Design review of a minibinder against sigma-70 region 2

The starting design is a helical minibinder of 94 residues, and modelling finds no reliable way to seat it on its target, sigma-70 region 2 from Hydrogenobacter hydrogenophilus. All structures here, and all effects on binding, are computed rather than measured.

Target sequence: MLSFSAIHRIATRVAIKYPEYIRDEIYSAAVEGIVIALRRYDPTKGASIETFALAYAKGYAQKEWERWKKPFLSLDYEYESKDGTFTLAELLGKEDPELASVEYSSLVEKLAKEENEKKLLELLQEGHGIKECAKALGKSRVWVWKKLKKIKKRSQVLI

Starting design: SRESREVERIIDALREIQEALRDDEELDRQLDRAIAALRHHSRRDRRVLDAVEEIFDSAIRALIADEEFSRRFDRRYFKAFREIFEILDDRDDD

Predicted complex (target, then binder):
């Protein structure tokens, strides 16, 4: 069993390697990885509990970072539910890509509360990444990420 | 004052965690004690930090022992513990 101080230290050590705007989410994922490591730890395998927990923290942190790198309104972005993951393509039926694009535009209308948010979602629809969106809007990457967190939270209520 | 606003943010975060953990009566009582400690003592008081650490350790033990509880637990609450710890530990005083 690891103490709070040890768990906090391991998770912090992992999370500080990631951009500040996602660090809270990465820290939480790292702690989840540590919990799973503690549940699975076998002292007869030779690794220390700290080494084993660090490996899980790193893996879960990287998995979480990969989720956040994708534009969340792209057709292939994976949303979480209690039954697993799903994509917008799956939700929208995807029988006709142009019809899926129209349904995406309707979703954008419901989610954007202001002009900058609308522009951000339009840039994401065109396939731009976070860095490109920030540049096009004349904003920082942090600003873009904070806006996406807000919009993502709204989308979870709508669905 | 700044200290008063920080204490209120910590209390708000603890109440959020309390809502998530209501099914566990022991953790609920530990959270009540932590909130009371914040209201009676300086946020730098070691008793406040000890209470927060005890709550964290209890939550981790519950998550390890009980897979059903683990599935219901929103891991975003680990970042609330981090935020609380950093506010309490962010001292220039020696």
């Amino acid at each position: 069993m690891l103490s709070f101080s040890a768990i906090h230290r391991i998770a912090t050590r992992v999370a500080i390697k990631y951009p500040e705007y996602i660090r809270d989410e990465i820290y939480s994922a790292a702690v989840e990885g540590i919990v799973i490591a503690l549940r699975r730890y076998d002292p007869t395998k030779g690794a220390s509990i700290e080494t084993f927990a660090l490996a899980y923290a790193k893996g879960y942190a990287q998995k979480e970072w990969e989720r956040w790198k994708k534009p969340f309104l792209s057709l292939d972005y994976e949303y979480e539910s209690k039954d697993g993951t799903f994509t917008l393509a799956e939700l929208l039926g995807k029988e006709d890509p142009e019809l899926a694009s129209v349904e995406y535009s309707s979703l954008v209308e419901k989610l954007a509360k202001e002009e900058n948010e609308k522009k951000l979602l339009e840039l994401l629809q065109e396939g731009h990444g976070i860095k490109e969106c920030a540049k096009a809007l004349g904003k920082s990457r942090v600003w873009v990420w904070k806006k996406l967190k807000k919009i993502k939270k709204r989308s979870q209520v709508l669905i | 004052s700044r200290e008063s606003r920080e204490v209120e943010r910590i209390i708000d975060a603890l109440r959020e965690i309390q809502e998530a953990l209501r099914d566990d009566e022991e953790l609920d009582r530990q959270l009540d004690r932590a909130i009371a400690a914040l209201r009676h003592h300086s946020r730098r008081d070691r008793r406040v930090l000890d209470a927060v650490e005890e709550i964290f350790d209890s939550a981790i033990r519950a998550l390890i022992a009980d897979e059903e509880f683990s599935r219901r637990f929103d891991r975003r609450y680990f970042k609330a513990f981090r935020e609380i710890f950093e506010i309490l530990d962010d001292r220039d005083d020696d």

Each variant is built on the template, meaning the best design so far, and compared with it. Substitutions are always in the binder, and target residues are marked as such.

1. For the F56R variant, the predicted strength of binding shrinks. An aromatic ring in helix 3 gives way to a long, positively charged side chain. Neither design has a dependable placement on the target, so contacts cannot explain the loss.

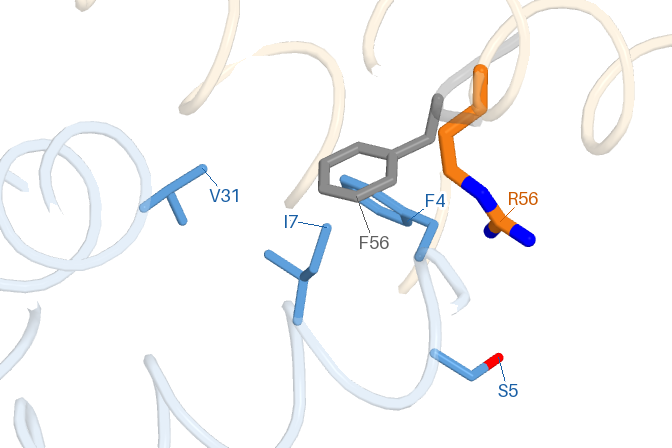
F56R with target F4, S5, I7 and V31, showing the old side chain in gray, the new one in orange and target residues in blue. In every panel, a dashed line is a polar contact in that particular model; the text goes by what most predictions agree on, which may be fewer bonds.

2. On this prediction, D57F would make binding weaker. Replacing a small acid with a bulky ring at the next position of helix 3 leaves the binding mode unresolved, and D57 stays.

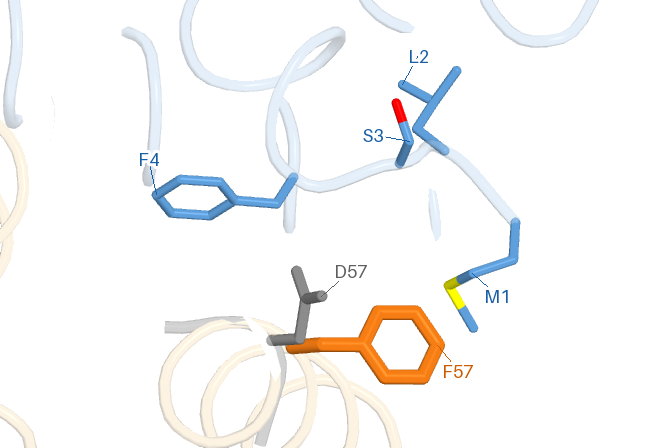
D57F with target M1, L2, S3 and F4.

3. The binder bearing R75Q/F78L is predicted to underperform the template. Helix 5 loses both a positive charge and an aromatic ring. There is still no trustworthy interface to inspect, and the two effects cannot be separated.

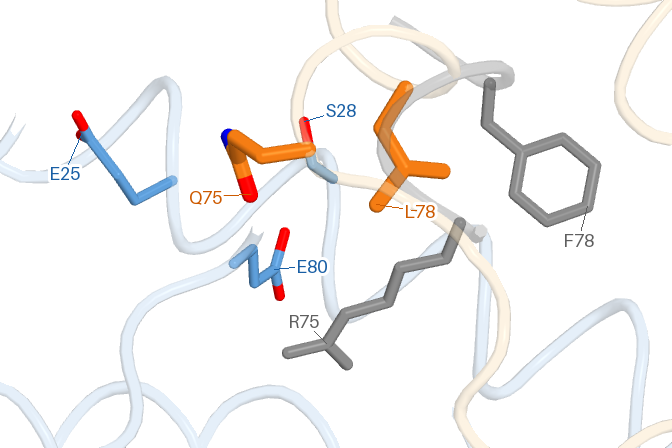
R75Q/F78L with target E25, S28 and E80, the old binder overlaid on the new pose.

4. Variant F78R has lower computed affinity than the template. Its placement also remains uncertain. Losing a hydrophobic side chain from helix 5 could harm either the fold or a potential binding surface, and F78 is retained.

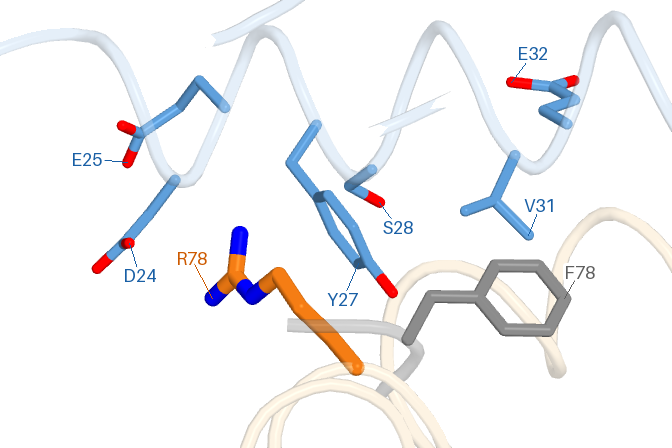
F78R with target D24, E25, Y27, S28, V31 and E32.

5. The modelled effect of F85W is strongly favorable for binding. The binder now takes a well-defined position, with W85 in helix 5 resting against target F4, S5 and H8. The indole is broader than the phenyl ring it replaces, and probably anchors the binder by covering more of this partly aromatic patch. This variant becomes the template.

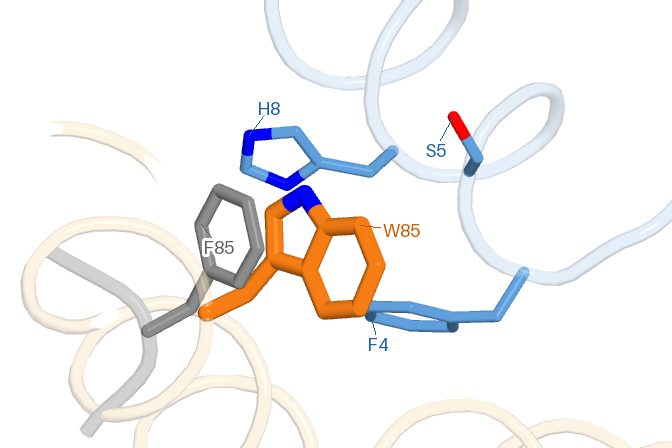
F85W with target F4, S5 and H8.

6. F56R, now alongside W85, is flagged by the prediction as probably far looser than the template. F56 lies against target F4, the same ring that W85 meets, and with arginine the defined pose disappears. A charged group appears to be a poor replacement in this aromatic cluster.

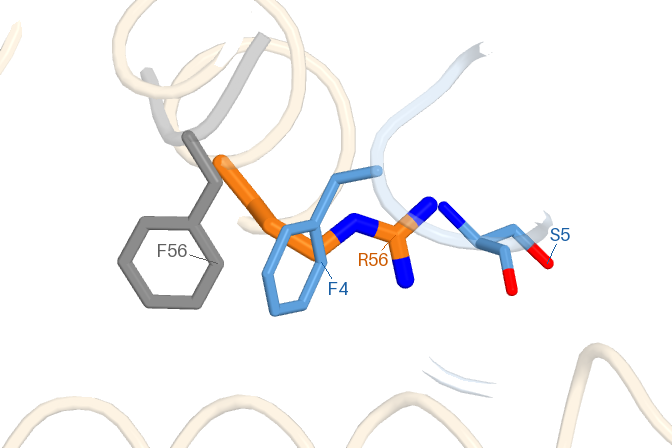
F56R with target F4 and S5, the variant overlaid on the earlier design's pose.

7. For the L63K variant, predicted binding strength falls sharply. Position 63 in helix 3 keeps its backbone hydrogen bond to target R39, and lysine adds a salt bridge to target E32 and contact with target V35. However, binder R75 loses its own bridge to that glutamate, E67 and W85 lose packing on target R39 and S5 respectively, and binder K79 nears the like charge of target K149. The new bridge may come at the expense of better interactions.

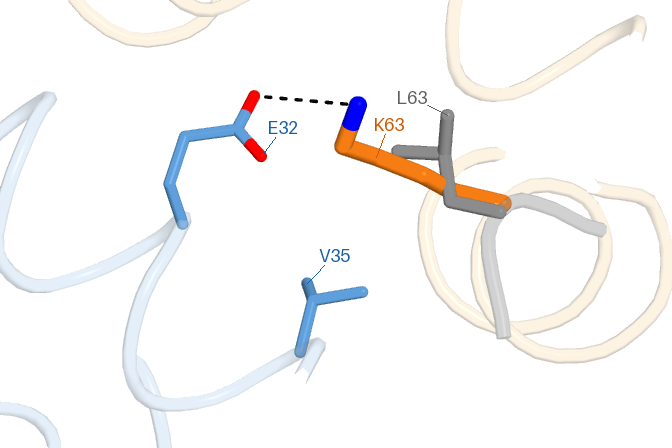
L63K with target E32 and V35.

8. On this prediction, I60N/R75Q would make binding much weaker. In the template, I60 in helix 3 meets the hydrophobic target residues I7 and V35, while R75 lies along target S28, A29 and E32 and forms salt bridges with target E32 and E64. The variant can no longer be placed reliably. Lost hydrophobic packing, lost charge pairing or both could be responsible.

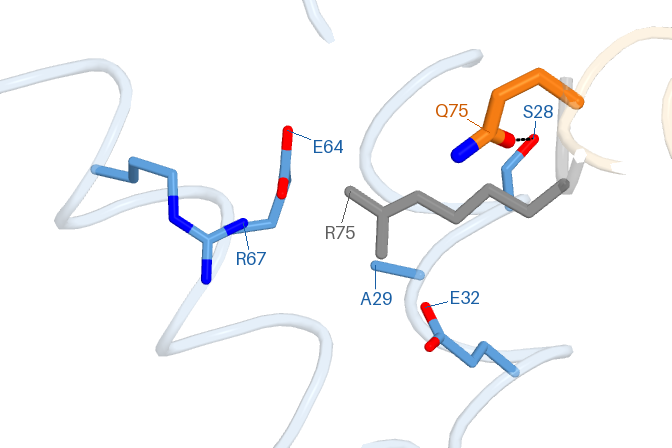
R75Q with target S28, A29, E32, E64 and R67.

9. The binder bearing I64V is predicted to outperform the template. At this helix 3 position, valine keeps the packing against target L38 and R39 and the backbone hydrogen bond to that arginine, and here touches target V35 in place of M1. One carbon fewer may let it fit more snugly against the target helix. V64 is carried forward.

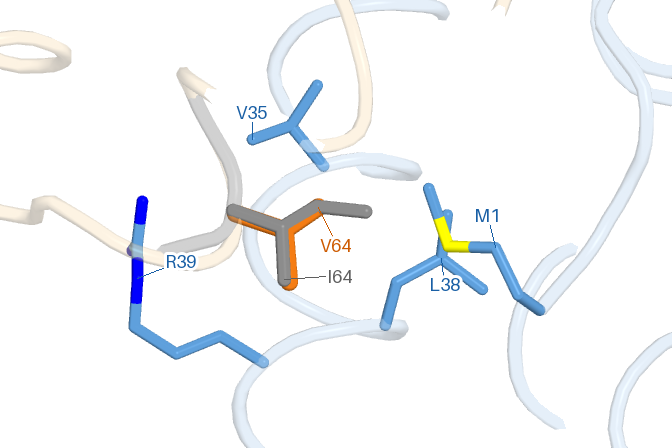
I64V with target M1, V35, L38 and R39.

10. Variant F56L/D57Y has much lower computed affinity than the template. Leucine still touches target F4, but has no ring to offer it. At position 57, the hydrogen bond moves from the backbone of target F4 to that of target L2, and tyrosine lies across target S3 and F4. Binder E86 also loses contact with target H8. Either the smaller residue at 56 or the bulkier one at 57 could spoil the fit.

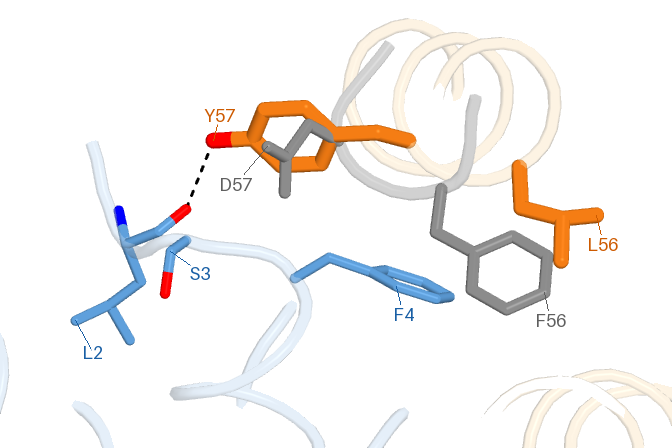
F56L/D57Y with target L2, S3 and F4.

11. The modelled effect of Q18E is favorable for binding. Neither glutamine nor glutamate at this helix 1 position makes lasting contact with the target, so the interface does not explain the gain. An indirect effect of the added negative charge is possible. E18 joins the template.

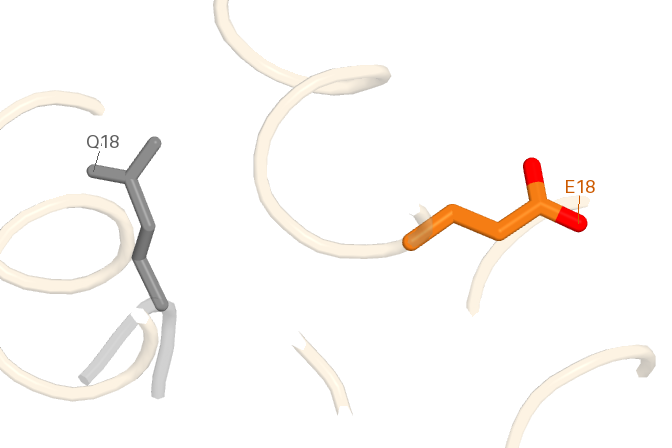
Q18E, the old binder overlaid on the new pose, with no target residue near enough to draw.

12. E67H is flagged by the prediction as probably far looser than the template. E67 in helix 4 rests against target R39, and histidine keeps that contact and adds a hydrogen bond. Meanwhile binder V64 loses target V35, and binder F78 meets target E32. The extra bond may not repay the shifted packing or the removal of a negative charge beside the arginine.

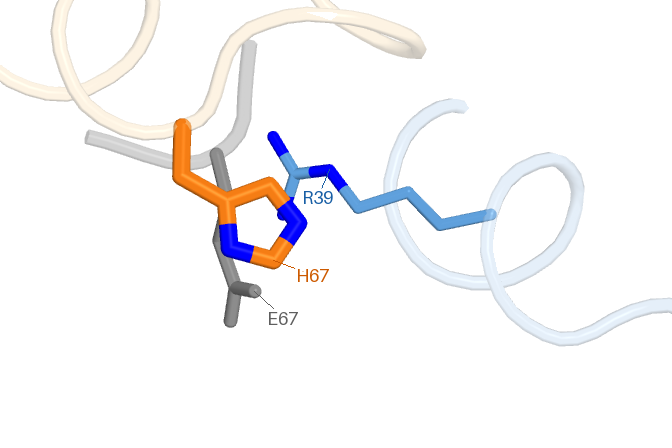
E67H with target R39.

13. For the E53H/F73L variant, predicted binding strength declines. E53 in helix 3 only grazes target S3 and S5, and histidine makes no consistent contact. Position 73, in a loop, has no regular target partner with either side chain. Elsewhere, V64 loses packing on target V35, and F78 replaces R75 in packing against target E32. This suggests an indirect shift, though this variant alone cannot assign it to either substitution.

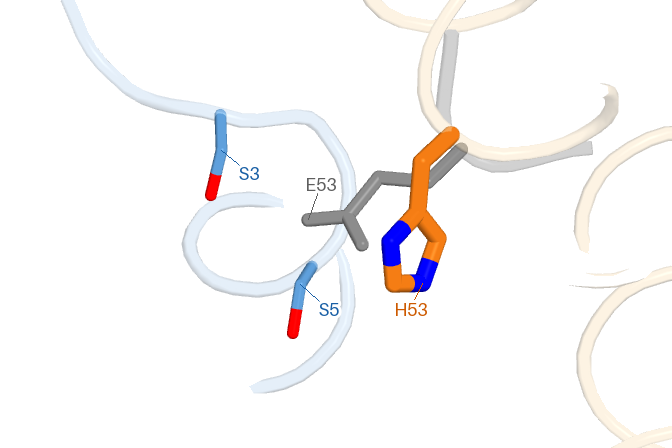
The E53H substitution of E53H/F73L, with target S3 and S5.

14. On this prediction, E53H alone would leave binding about the same. The glancing contacts with target S3 and S5 vanish at little apparent cost. That points to F73L, alone or in combination, as the source of the previous loss, perhaps because F73 supports the binder's own structure. The template keeps E53.

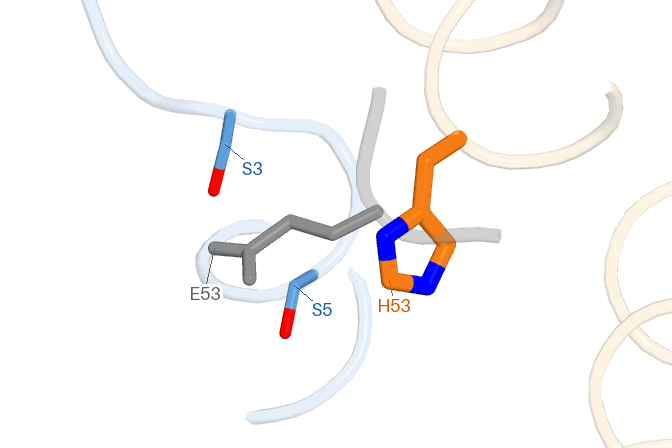
E53H with target S3 and S5.

15. The binder bearing L63W is predicted to fall far short of the template. Tryptophan keeps the backbone hydrogen bond to target R39 and reaches target V35, but binder V64 loses that valine and R75 loses packing on target E32. New contacts from E53 to target S5 and from F78 to target E32 do not compensate. As with lysine, a longer side chain at 63 seems to disturb its neighbors.

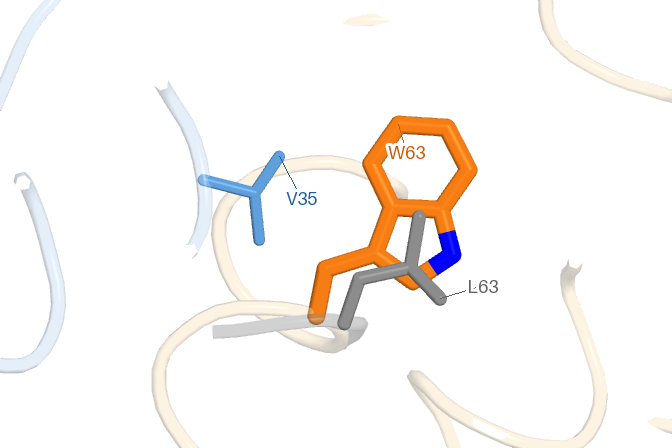
L63W with target V35.

16. Variant D57T/K79L has higher computed affinity than the template. Threonine preserves aspartate's contact with target S3 and its hydrogen bond to the backbone of target F4. In helix 5, leucine gives up lysine's salt bridge to target E25, still touches target D24, and adds target Y27 and S28. Binder I60 gains target M1 and V35, and E53 gains a hydrogen bond to target S3, while R75 and F78 each lose a contact with target S28. Better nonpolar packing plausibly outweighs the lost bridge, but neither substitution is isolated. Both are carried forward.

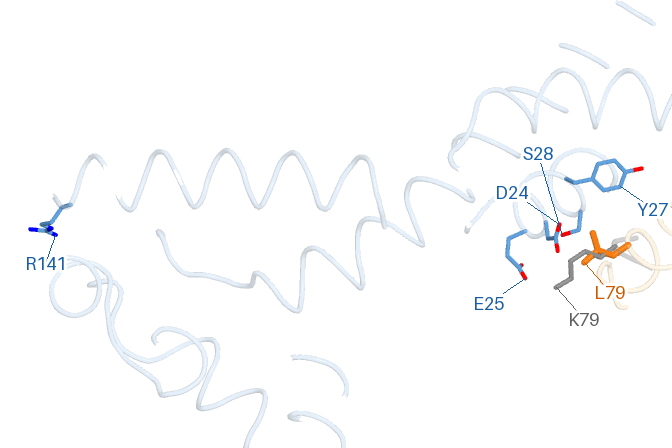
K79L with target D24, E25, Y27, S28 and R141.

17. The modelled effect of E53H on this new template is roughly neutral for binding. E53 now hydrogen bonds to target S3 and the backbone of target S5, whereas histidine bonds to and leans on target S5. One polar arrangement seems about as useful as the other, and E53 stays.

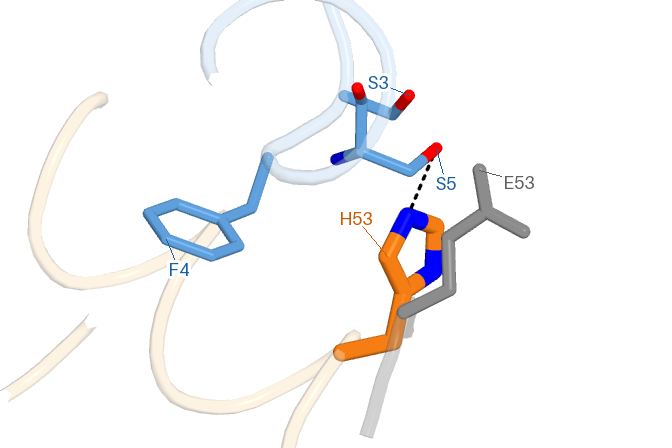
E53H with target S3, F4 and S5.

18. R82K is flagged by the prediction as probably indistinguishable from the template. In helix 5, lysine preserves the salt bridge to target D24 and the packing on target Y27, but loses target H8. It also approaches the like charge of target R141, which gains a bridge from binder E86. These changes may offset one another, and R82 is retained.

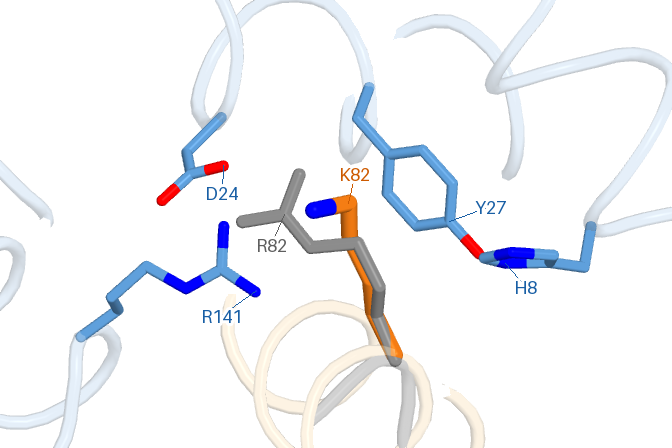
R82K with target H8, D24, Y27 and R141, the old binder overlaid on the new pose.

The best design overall is Q18E/D57T/I64V/K79L/F85W, reached in variant 16. It is predicted to bind far better than the start, through a confidently modelled interface.

Final design: SRESREVERIIDALREIEEALRDDEELDRQLDRAIAALRHHSRRDRRVLDAVEEIFTSAIRALVADEEFSRRFDRRYFLAFREIWEILDDRDDD

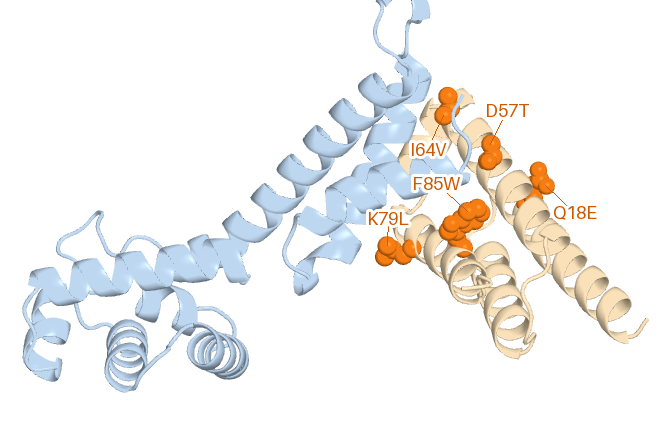
The final complex, with the target in pale blue, the binder in pale orange and side chains that differ from the start as orange spheres.

The predictions favor a binder whose helices 3 and 5 present a hydrophobic face bordered by charged residues. Target F4 is met by the aromatic F56, F81 and W85, with tryptophan at 85 giving the clearest single gain. Aliphatic I60 and V64 cover target M1, I7, V35 and L38, while F78 meets target V31 and L79 meets target Y27. Around them, R75 pairs with target E25, E32 and E64, either arginine or lysine at 82 pairs with target D24, and E67, S70 and backbone hydrogen bonds at 63 and 64 hold target R39. A small hydrogen-bonding residue suits 57, and 53 accepts glutamate or histidine. Away from the interface, the predictions favor E18 and, less directly, F73.

They disfavor arginine at 56 or 78, lysine or tryptophan at 63, histidine at 67 and, probably, large rings at 57. Several of these add a local contact yet lower predicted binding, so a new interaction is best weighed against those it displaces.